The target was a DUF86 domain-containing protein with the sequence: MKDDRIYFGHILEATNKILTYTTAGYENFAGDSKTQDAVIRNFEIIGEAAGKISDVARLQYPEMPWKAVIGLRNILIHDYAGVDLNRVWDIIKNHLPSLKATVEKILHN

The starting binder was a nanobody (VHH) with the sequence: QVQLVESGGGLVQAGGSLRLSCAASGFTFGYGPMGWYRQAPGKQRELVAAILWFYYTEYGDSVKGRFTISRGNAKNTVYLQMNSLSVEDTAVYYCARYKNPFGDDPSASNADYWGQGTQVTVSS

Modelled complex:
Amino acid sequence: MKDDRIYFGHILEATNKILTYTTAGYENFAGDSKTQDAVIRNFEIIGEAAGKISDVARLQYPEMPWKAVIGLRNILIHDYAGVDLNRVWDIIKNHLPSLKATVEKILHN
Amino acid sequence: QVQLVESGGGLVQAGGSLRLSCAASGFTFGYGPMGWYRQAPGKQRELVAAILWFYYTEYGDSVKGRFTISRGNAKNTVYLQMNSLSVEDTAVYYCARYKNPFGDDPSASNADYWGQGTQVTVSS
């Protein structure tokens, strides 16, 4: 689908929001439920946008971890246990920068 | 140099549990997808469990519900918790690290680095 670049743009925008919202560190993140909610919502946006990207584009960009990105909401949110803040933080610090770099490369292609 | 070192293998009675660990070192790119494979005598190496980006996990059909892959506090370490073991689980278990960049396919052909393996033997 030729509209796929729009959805890649949504992923990058939501990624940048998460990074901006968390610059003050873990303690501030863990102590501020408004920031936590905003971060979780932007991860949901990333998953939703990734799910709208066409199968053609997914085959063209196999360097994207499609299953994992599309499933981010399910990974981060547990129906009865709530949000695992340590896992969310680890994803922000150690996984999200690689996603950002991949999407930036795709958009500059 | 990337090195993968498995530990925790041994002899266990059927119905028992073991916990395997794999320590990875020498990564220039930090965190990355890792998996566990096993090979019984005369059989092909098969996927047991993989932990991919964003904590996404996959399991082989024969181990679902019994085995759990996880990352340790030292984020260059992965564990395989094996419960309710049976004789059919007897194999050499190998830790693997996948190519970078990677997709969602934890097949053995996408692994660049392998450990030496650790023997798990389940007796009746």

The site was a largely helical surface of the target. One side ran from the loop residue Pro65 through Trp66, Lys67, Ala68 and Val69 to Leu72, and the other comprised Arg87, Asp90, Ile91, Asn94, His95, Ser98, Leu99 and Thr102. Residues were numbered sequentially along each chain, not by an antibody scheme. All structures and changes in binding were computed, and none was measured in the laboratory. Each step altered the best design so far, called the parent, and was compared with it.

Step 1 introduced p.Gly30Ser, p.Trp53Phe and p.Phe102Met into the binder. Gly30 in CDR1 had no lasting target contact, Trp53 in CDR2 lay against target Pro65 and His95, and Phe102 in CDR3 only grazed target Glu63, Met64 and Pro65. The variant ranked far better and became the parent. Phe53 kept the tryptophan's partners and added target Ala68 and Ser98, while Met102 settled against target Pro65 and Ser98. Both new side chains may have fitted more closely, although this step could not apportion the gain.

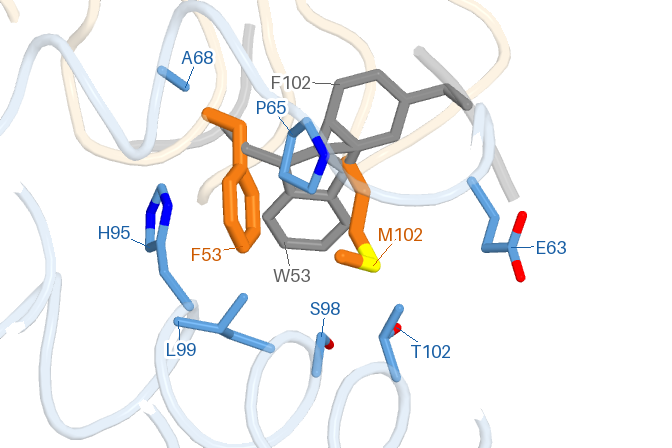
Binder p.Trp53Phe and p.Phe102Met, old side chains in gray and new in orange, with target residues including Pro65, Ala68, His95 and Ser98 in blue. Dashes in these pictures mark polar contacts in a single prediction; the text counts only contacts that most of the models share.

Step 2 tested p.Met102Lys, replacing the methionine that rested on target Pro65 and Ser98. Predicted affinity fell sharply, and the parent was kept. Lys102 found no regular partner, and binder Asp104 lost a backbone hydrogen bond to target Lys67. A charged side chain probably preferred solvent to the nonpolar proline ring.

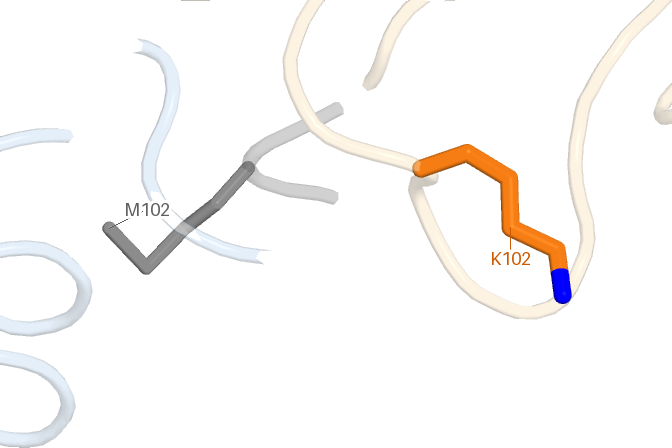
Binder p.Met102Lys, with the old binder laid onto the new pose and no target residue near enough to be drawn.

Step 3 made p.Phe54Leu in CDR2, where the ring contacted target Ala68, Val69, Leu72, Ile91, His95, Leu96 and Leu99. This was a better predicted binder and was carried forward. Leu54 retained target Ala68, Val69, Leu72 and His95, including the backbone hydrogen bond to the histidine. Although it reached less of the target, binder Phe53 gained target Leu99 and binder Asp104 gained target Ala68. The smaller hydrophobic residue may have let its neighbours seat better.

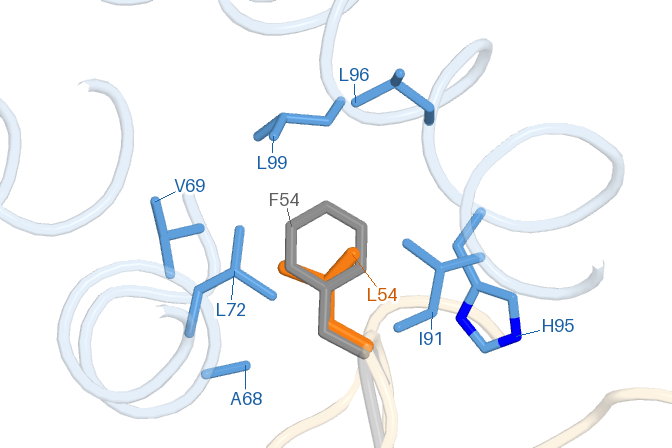
Binder p.Phe54Leu among target Ala68, Val69, Leu72, Ile91, His95, Leu96 and Leu99.

Step 4 combined p.Tyr31Lys, p.Lys99Arg and p.Met102Gln. Tyr31 in CDR1 touched target Asn94, Lys99 in CDR3 had no consistent partner, and Met102 met target Pro65 and Ser98. The ranking was essentially unchanged, so the parent stayed. Lys31 formed a salt bridge with target Asp90 and a backbone hydrogen bond to target His95, while Arg99 remained unengaged. Gln102 kept target Ser98 and exchanged Pro65 for a hydrogen bond to target Thr102. The new polar contacts brought no net benefit, perhaps because they only replaced interactions with water.

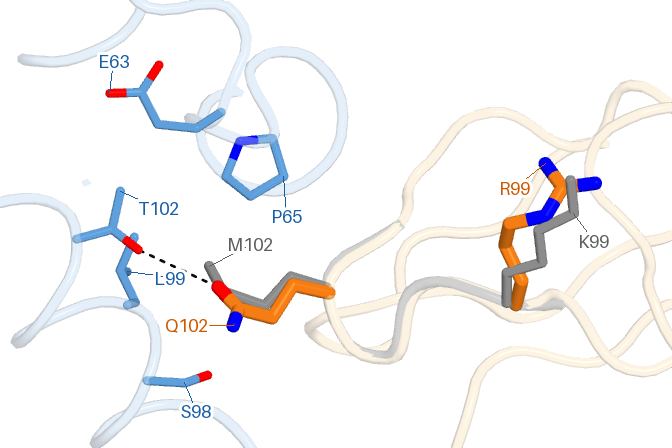
Binder p.Met102Gln and p.Lys99Arg, with target residues including Pro65, Ser98 and Thr102.

Step 5 applied p.Thr57Glu to a CDR2 residue that did not engage the target. Predicted affinity stayed about level, and the substitution was not retained. Glu57 paired with target Arg87, but this salt bridge may have earned little more than the cost of desolvating and ordering both side chains.

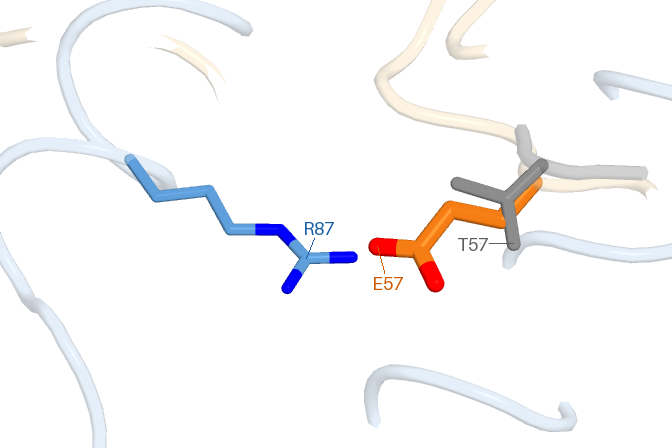
Binder p.Thr57Glu beside target Arg87.

Step 6 brought together p.Tyr31Leu, p.Phe53Leu and p.Met102Asp. Tyr31 had touched target Asn94, Phe53 had spanned target Pro65, Ala68, His95, Ser98 and Leu99, and Met102 had shared the proline and serine. The variant was a far poorer predicted binder and was dropped. It could not be placed reliably on the target, so no contacts explained the result. Losing the ring at 53 and putting a charge at 102 were both plausible causes.

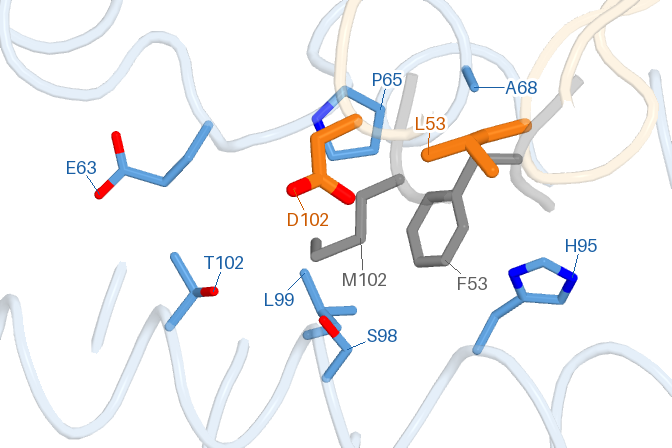
Binder p.Phe53Leu and p.Met102Asp, with target residues including Pro65, His95 and Ser98.

Step 7 comprised p.Leu54Met, p.Tyr55Lys and p.Met102Tyr. Leu54 sat among target Ala68, Val69, Leu72 and His95, and Met102 beside target Pro65 and Ser98. Tyr55 in CDR2 lay along target Arg87, Asp90, Ile91 and His95, hydrogen bonding to the aspartate. The design ranked far worse and was discarded. Its position on the target was uncertain. Lysine could not have reproduced the broad face of tyrosine, but its effect was not separable from the other substitutions.

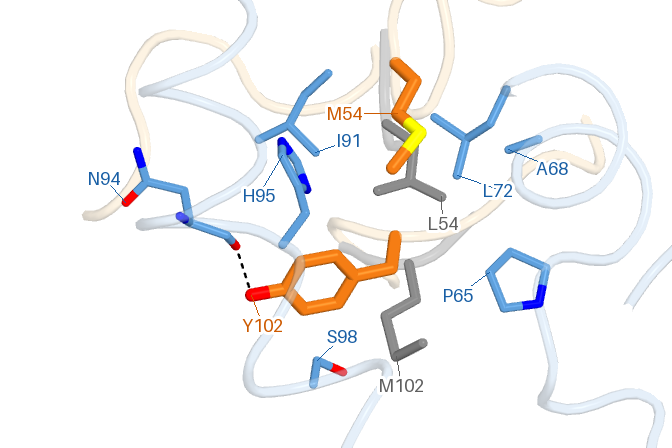
Binder p.Leu54Met and p.Met102Tyr, with target residues including Pro65, Ala68, Leu72 and His95.

Step 8 introduced p.Leu52Thr, p.Tyr55Ser and p.Asp104Trp. Leu52 in CDR2 only brushed target His95, and Tyr55 covered the target helix around Asp90. Asp104 in CDR3 lay by target Pro65 and hydrogen bonded to the backbone of target Trp66, Lys67 and Ala68. The variant underperformed heavily in silico, leaving the parent in place. No dependable binding arrangement emerged. Serine lacked the tyrosine's ring and tryptophan lacked a carboxylate to accept hydrogen bonds from backbone amides, and either loss could have contributed.

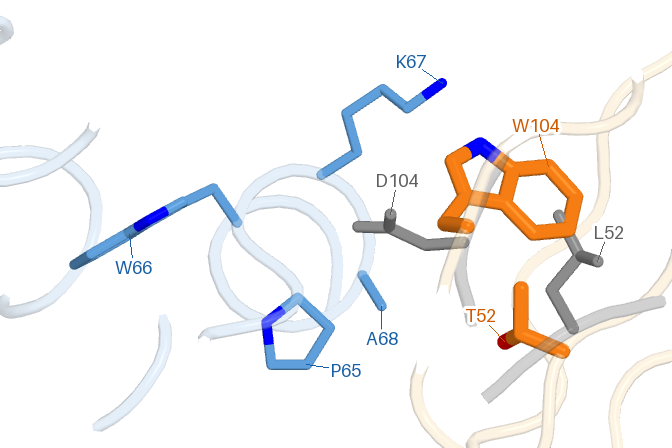
Binder p.Asp104Trp and p.Leu52Thr, with the variant laid onto the parent's pose beside target Pro65, Trp66, Lys67 and Ala68.

Step 9 made p.Phe53Ser alone, replacing the ring that contacted target Pro65, Ala68, His95, Ser98 and Leu99. Predicted affinity fell steeply, and the parent was retained. Ser53 only skimmed the first three of these. Binder Tyr55 also lost target His95, and binder Asp104 lost target Ala68. A small polar residue probably left this space underfilled and loosened the surrounding interface.

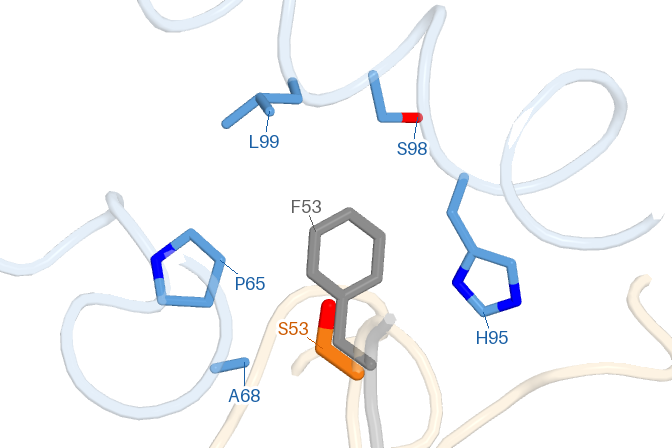
Binder p.Phe53Ser with target Pro65, Ala68, His95, Ser98 and Leu99.

Step 10 tested p.Phe53Ala on the same ring between target Pro65 and His95. It ranked worse and was not kept. Ala53 made only marginal contact with target Pro65, Ala68 and His95. Binder Tyr55 and Asp104 suffered the same losses as with serine, and binder Met102 shifted from target Pro65 to His95. The penalty was milder than with serine, possibly because a methyl group suited these surroundings better than a hydroxyl.

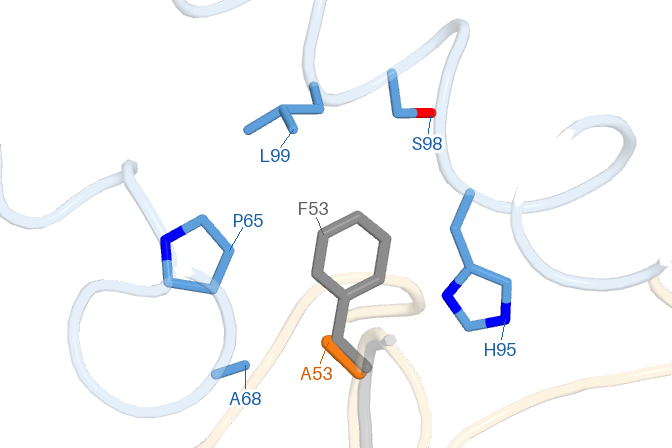
Binder p.Phe53Ala with target Pro65, Ala68, His95, Ser98 and Leu99.

Step 11 combined p.Phe53Arg, p.Tyr55Leu and p.Met102Ser. Phe53 and Met102 had jointly covered target Pro65 and Ser98, and Tyr55 had hydrogen bonded to target Asp90. By the model, the variant was much less likely to bind, and it was set aside. Arg53 formed hydrogen bonds with target Glu63, Ser98 and Thr102, but Leu55 no longer reached target Asp90 and Ser102 merely grazed target Glu63. Binder Leu54 also lost its backbone bond to target His95. The added polar contacts apparently did not compensate for these losses.

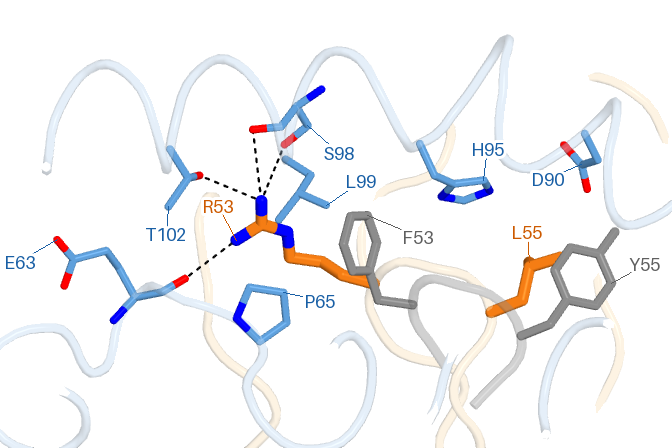
Binder p.Phe53Arg and p.Tyr55Leu, with target residues including Glu63, Asp90, Ser98 and Thr102.

Step 12, p.Phe53Trp, restored the starting residue where phenylalanine touched target Pro65, Ala68, His95, Ser98 and Leu99. It ranked far worse, so phenylalanine stayed. Trp53 missed target Ala68 and Leu99, and binder Asp104 also lost target Ala68. Taken with serine and alanine, this suggested a space that a phenyl ring filled well but that the larger indole could not enter as fully. It also supported a contribution from p.Trp53Phe in step 1.

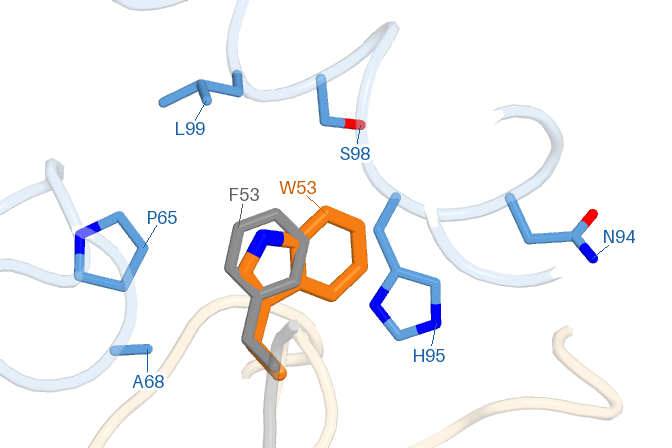
Binder p.Phe53Trp with target Pro65, Ala68, Asn94, His95, Ser98 and Leu99.

Step 13 introduced p.Leu52Gly, p.Glu58Asp and p.Asp104Glu. Leu52 lightly touched target His95, Glu58 in CDR2 formed a salt bridge with target Lys67, and Asp104 held the target backbone from Trp66 to Ala68. The result was a poorer predicted binder and was not adopted. Asp58 lost the salt bridge, presumably for lack of reach. Glu104 still hydrogen bonded to the same stretch but lost its own backbone's bond to target Lys67, while Gly52 stayed marginal. Because charge was conserved, side-chain length may have mattered, as may added flexibility from glycine.

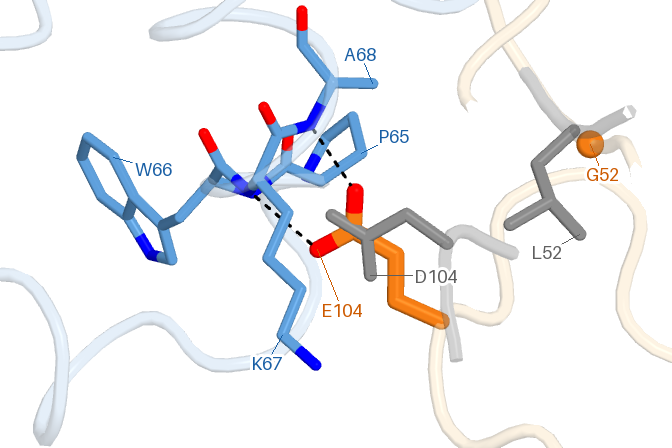
Binder p.Asp104Glu and p.Leu52Gly, with target Pro65, Trp66, Lys67 and Ala68.

Step 14 comprised p.Tyr31Lys, p.Pro101Glu and p.Met102Phe. Tyr31 rested on target Asn94, Pro101 in CDR3 had no persistent contact in this parent, and Met102 touched target Pro65 and Ser98. The variant underperformed in silico, and the parent remained. Lys31 paired with target Asp90, and Glu101 found no partner. Phe102 extended to target Leu99 and Thr102, while binder Phe53 lost target Ala68 and Leu99. The two rings may have competed for the same surface, although this was not tested in isolation.

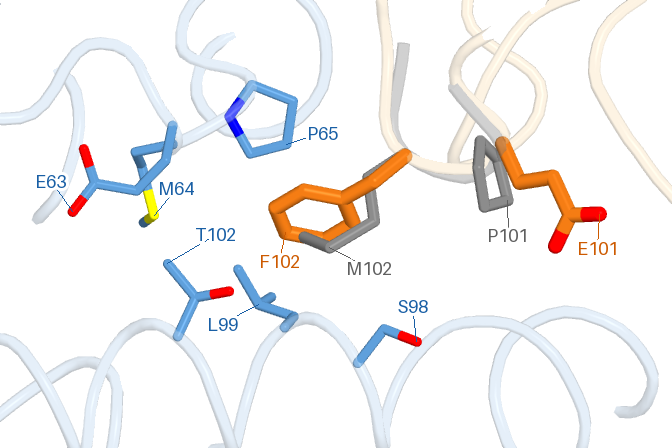
Binder p.Met102Phe and p.Pro101Glu, with target residues including Pro65, Ser98, Leu99 and Thr102.

Step 15 combined p.Thr28Asp, p.Tyr31Lys and p.Asn110Glu. Tyr31 touched target Asn94, whereas Thr28 in CDR1 and Asn110 in CDR3 had no regular partners. Predicted affinity rose, and the variant became the parent. None of the new residues contacted the target consistently, but binder framework residue Asn73 gained a hydrogen bond to target Asp90. The contacts did not clearly explain the improvement. Lys31 could not be credited alone, having also appeared in a level variant and a poorer one.

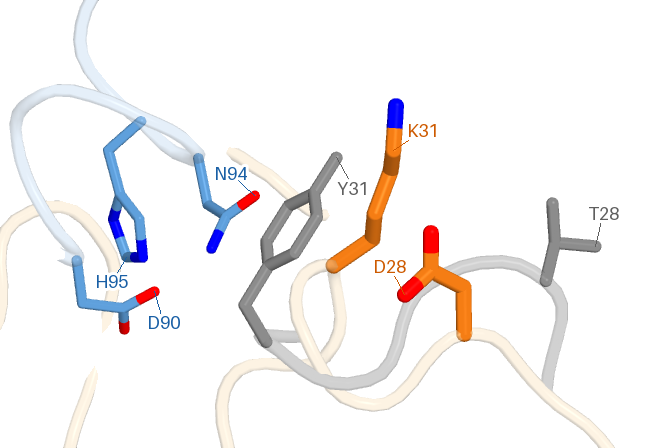
Binder p.Tyr31Lys and p.Thr28Asp, with target Asp90, Asn94 and His95.

Step 16 made p.Leu52Tyr, at a residue in only glancing contact with target His95. The variant ranked far worse and was rejected. Tyr52 did not engage the target, and binder Phe53, Tyr55 and Asp104 lost contact with target Ala68, His95 and Pro65, respectively. The bulkier ring probably disturbed the seating of the binding loops.

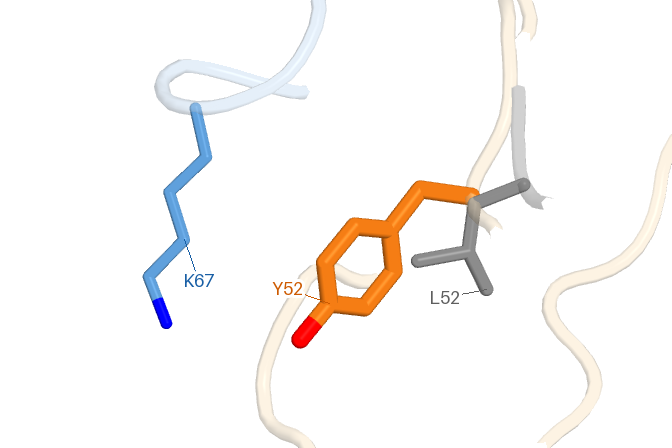
Binder p.Leu52Tyr with target Lys67.

The best design overall came from step 15. It carried p.Thr28Asp, p.Gly30Ser, p.Tyr31Lys, p.Trp53Phe, p.Phe54Leu, p.Phe102Met and p.Asn110Glu, ranked far better than the start, and had a confidently predicted interface. Its sequence was: QVQLVESGGGLVQAGGSLRLSCAASGFDFSKGPMGWYRQAPGKQRELVAAILFLYYTEYGDSVKGRFTISRGNAKNTVYLQMNSLSVEDTAVYYCARYKNPMGDDPSASEADYWGQGTQVTVSS

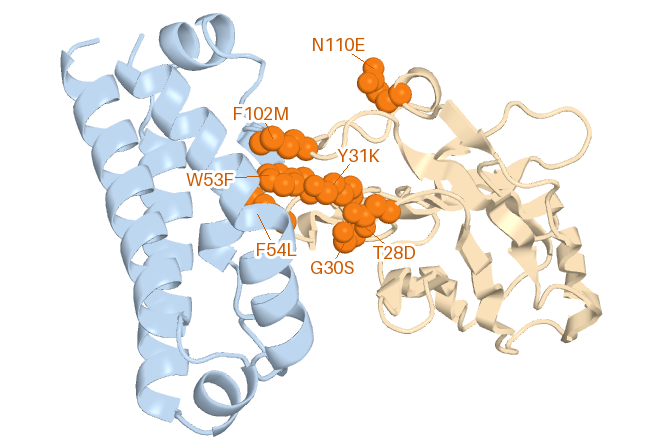
The whole final complex, with the target in pale blue, the binder in pale orange and side chains that differ from the start as orange spheres.

Against this target, the predictions favored a closely fitted hydrophobic centre in CDR2. Binder position 53 was best served by phenylalanine, between target Pro65, Ala68, His95 and Leu99. At position 54, facing target Val69 and Leu72, leucine was preferred to phenylalanine. A flexible, uncharged residue suited position 102, where methionine covered target Pro65 and Ser98 and glutamine was tolerated in one combination. Around this centre, the favored designs kept Tyr55 on target Asp90 and Ile91, Tyr56 and Glu58 on target Lys67, and Asp104 on the target backbone from Trp66 to Ala68, although none of these binder residues was varied alone. The predictions argued against small or oversized residues at 53, lysine at 102 and a bulky ring at 52. They gave no clear reward for extra salt bridges at the rim, and favored keeping the central fit over trading it for more hydrogen bonds.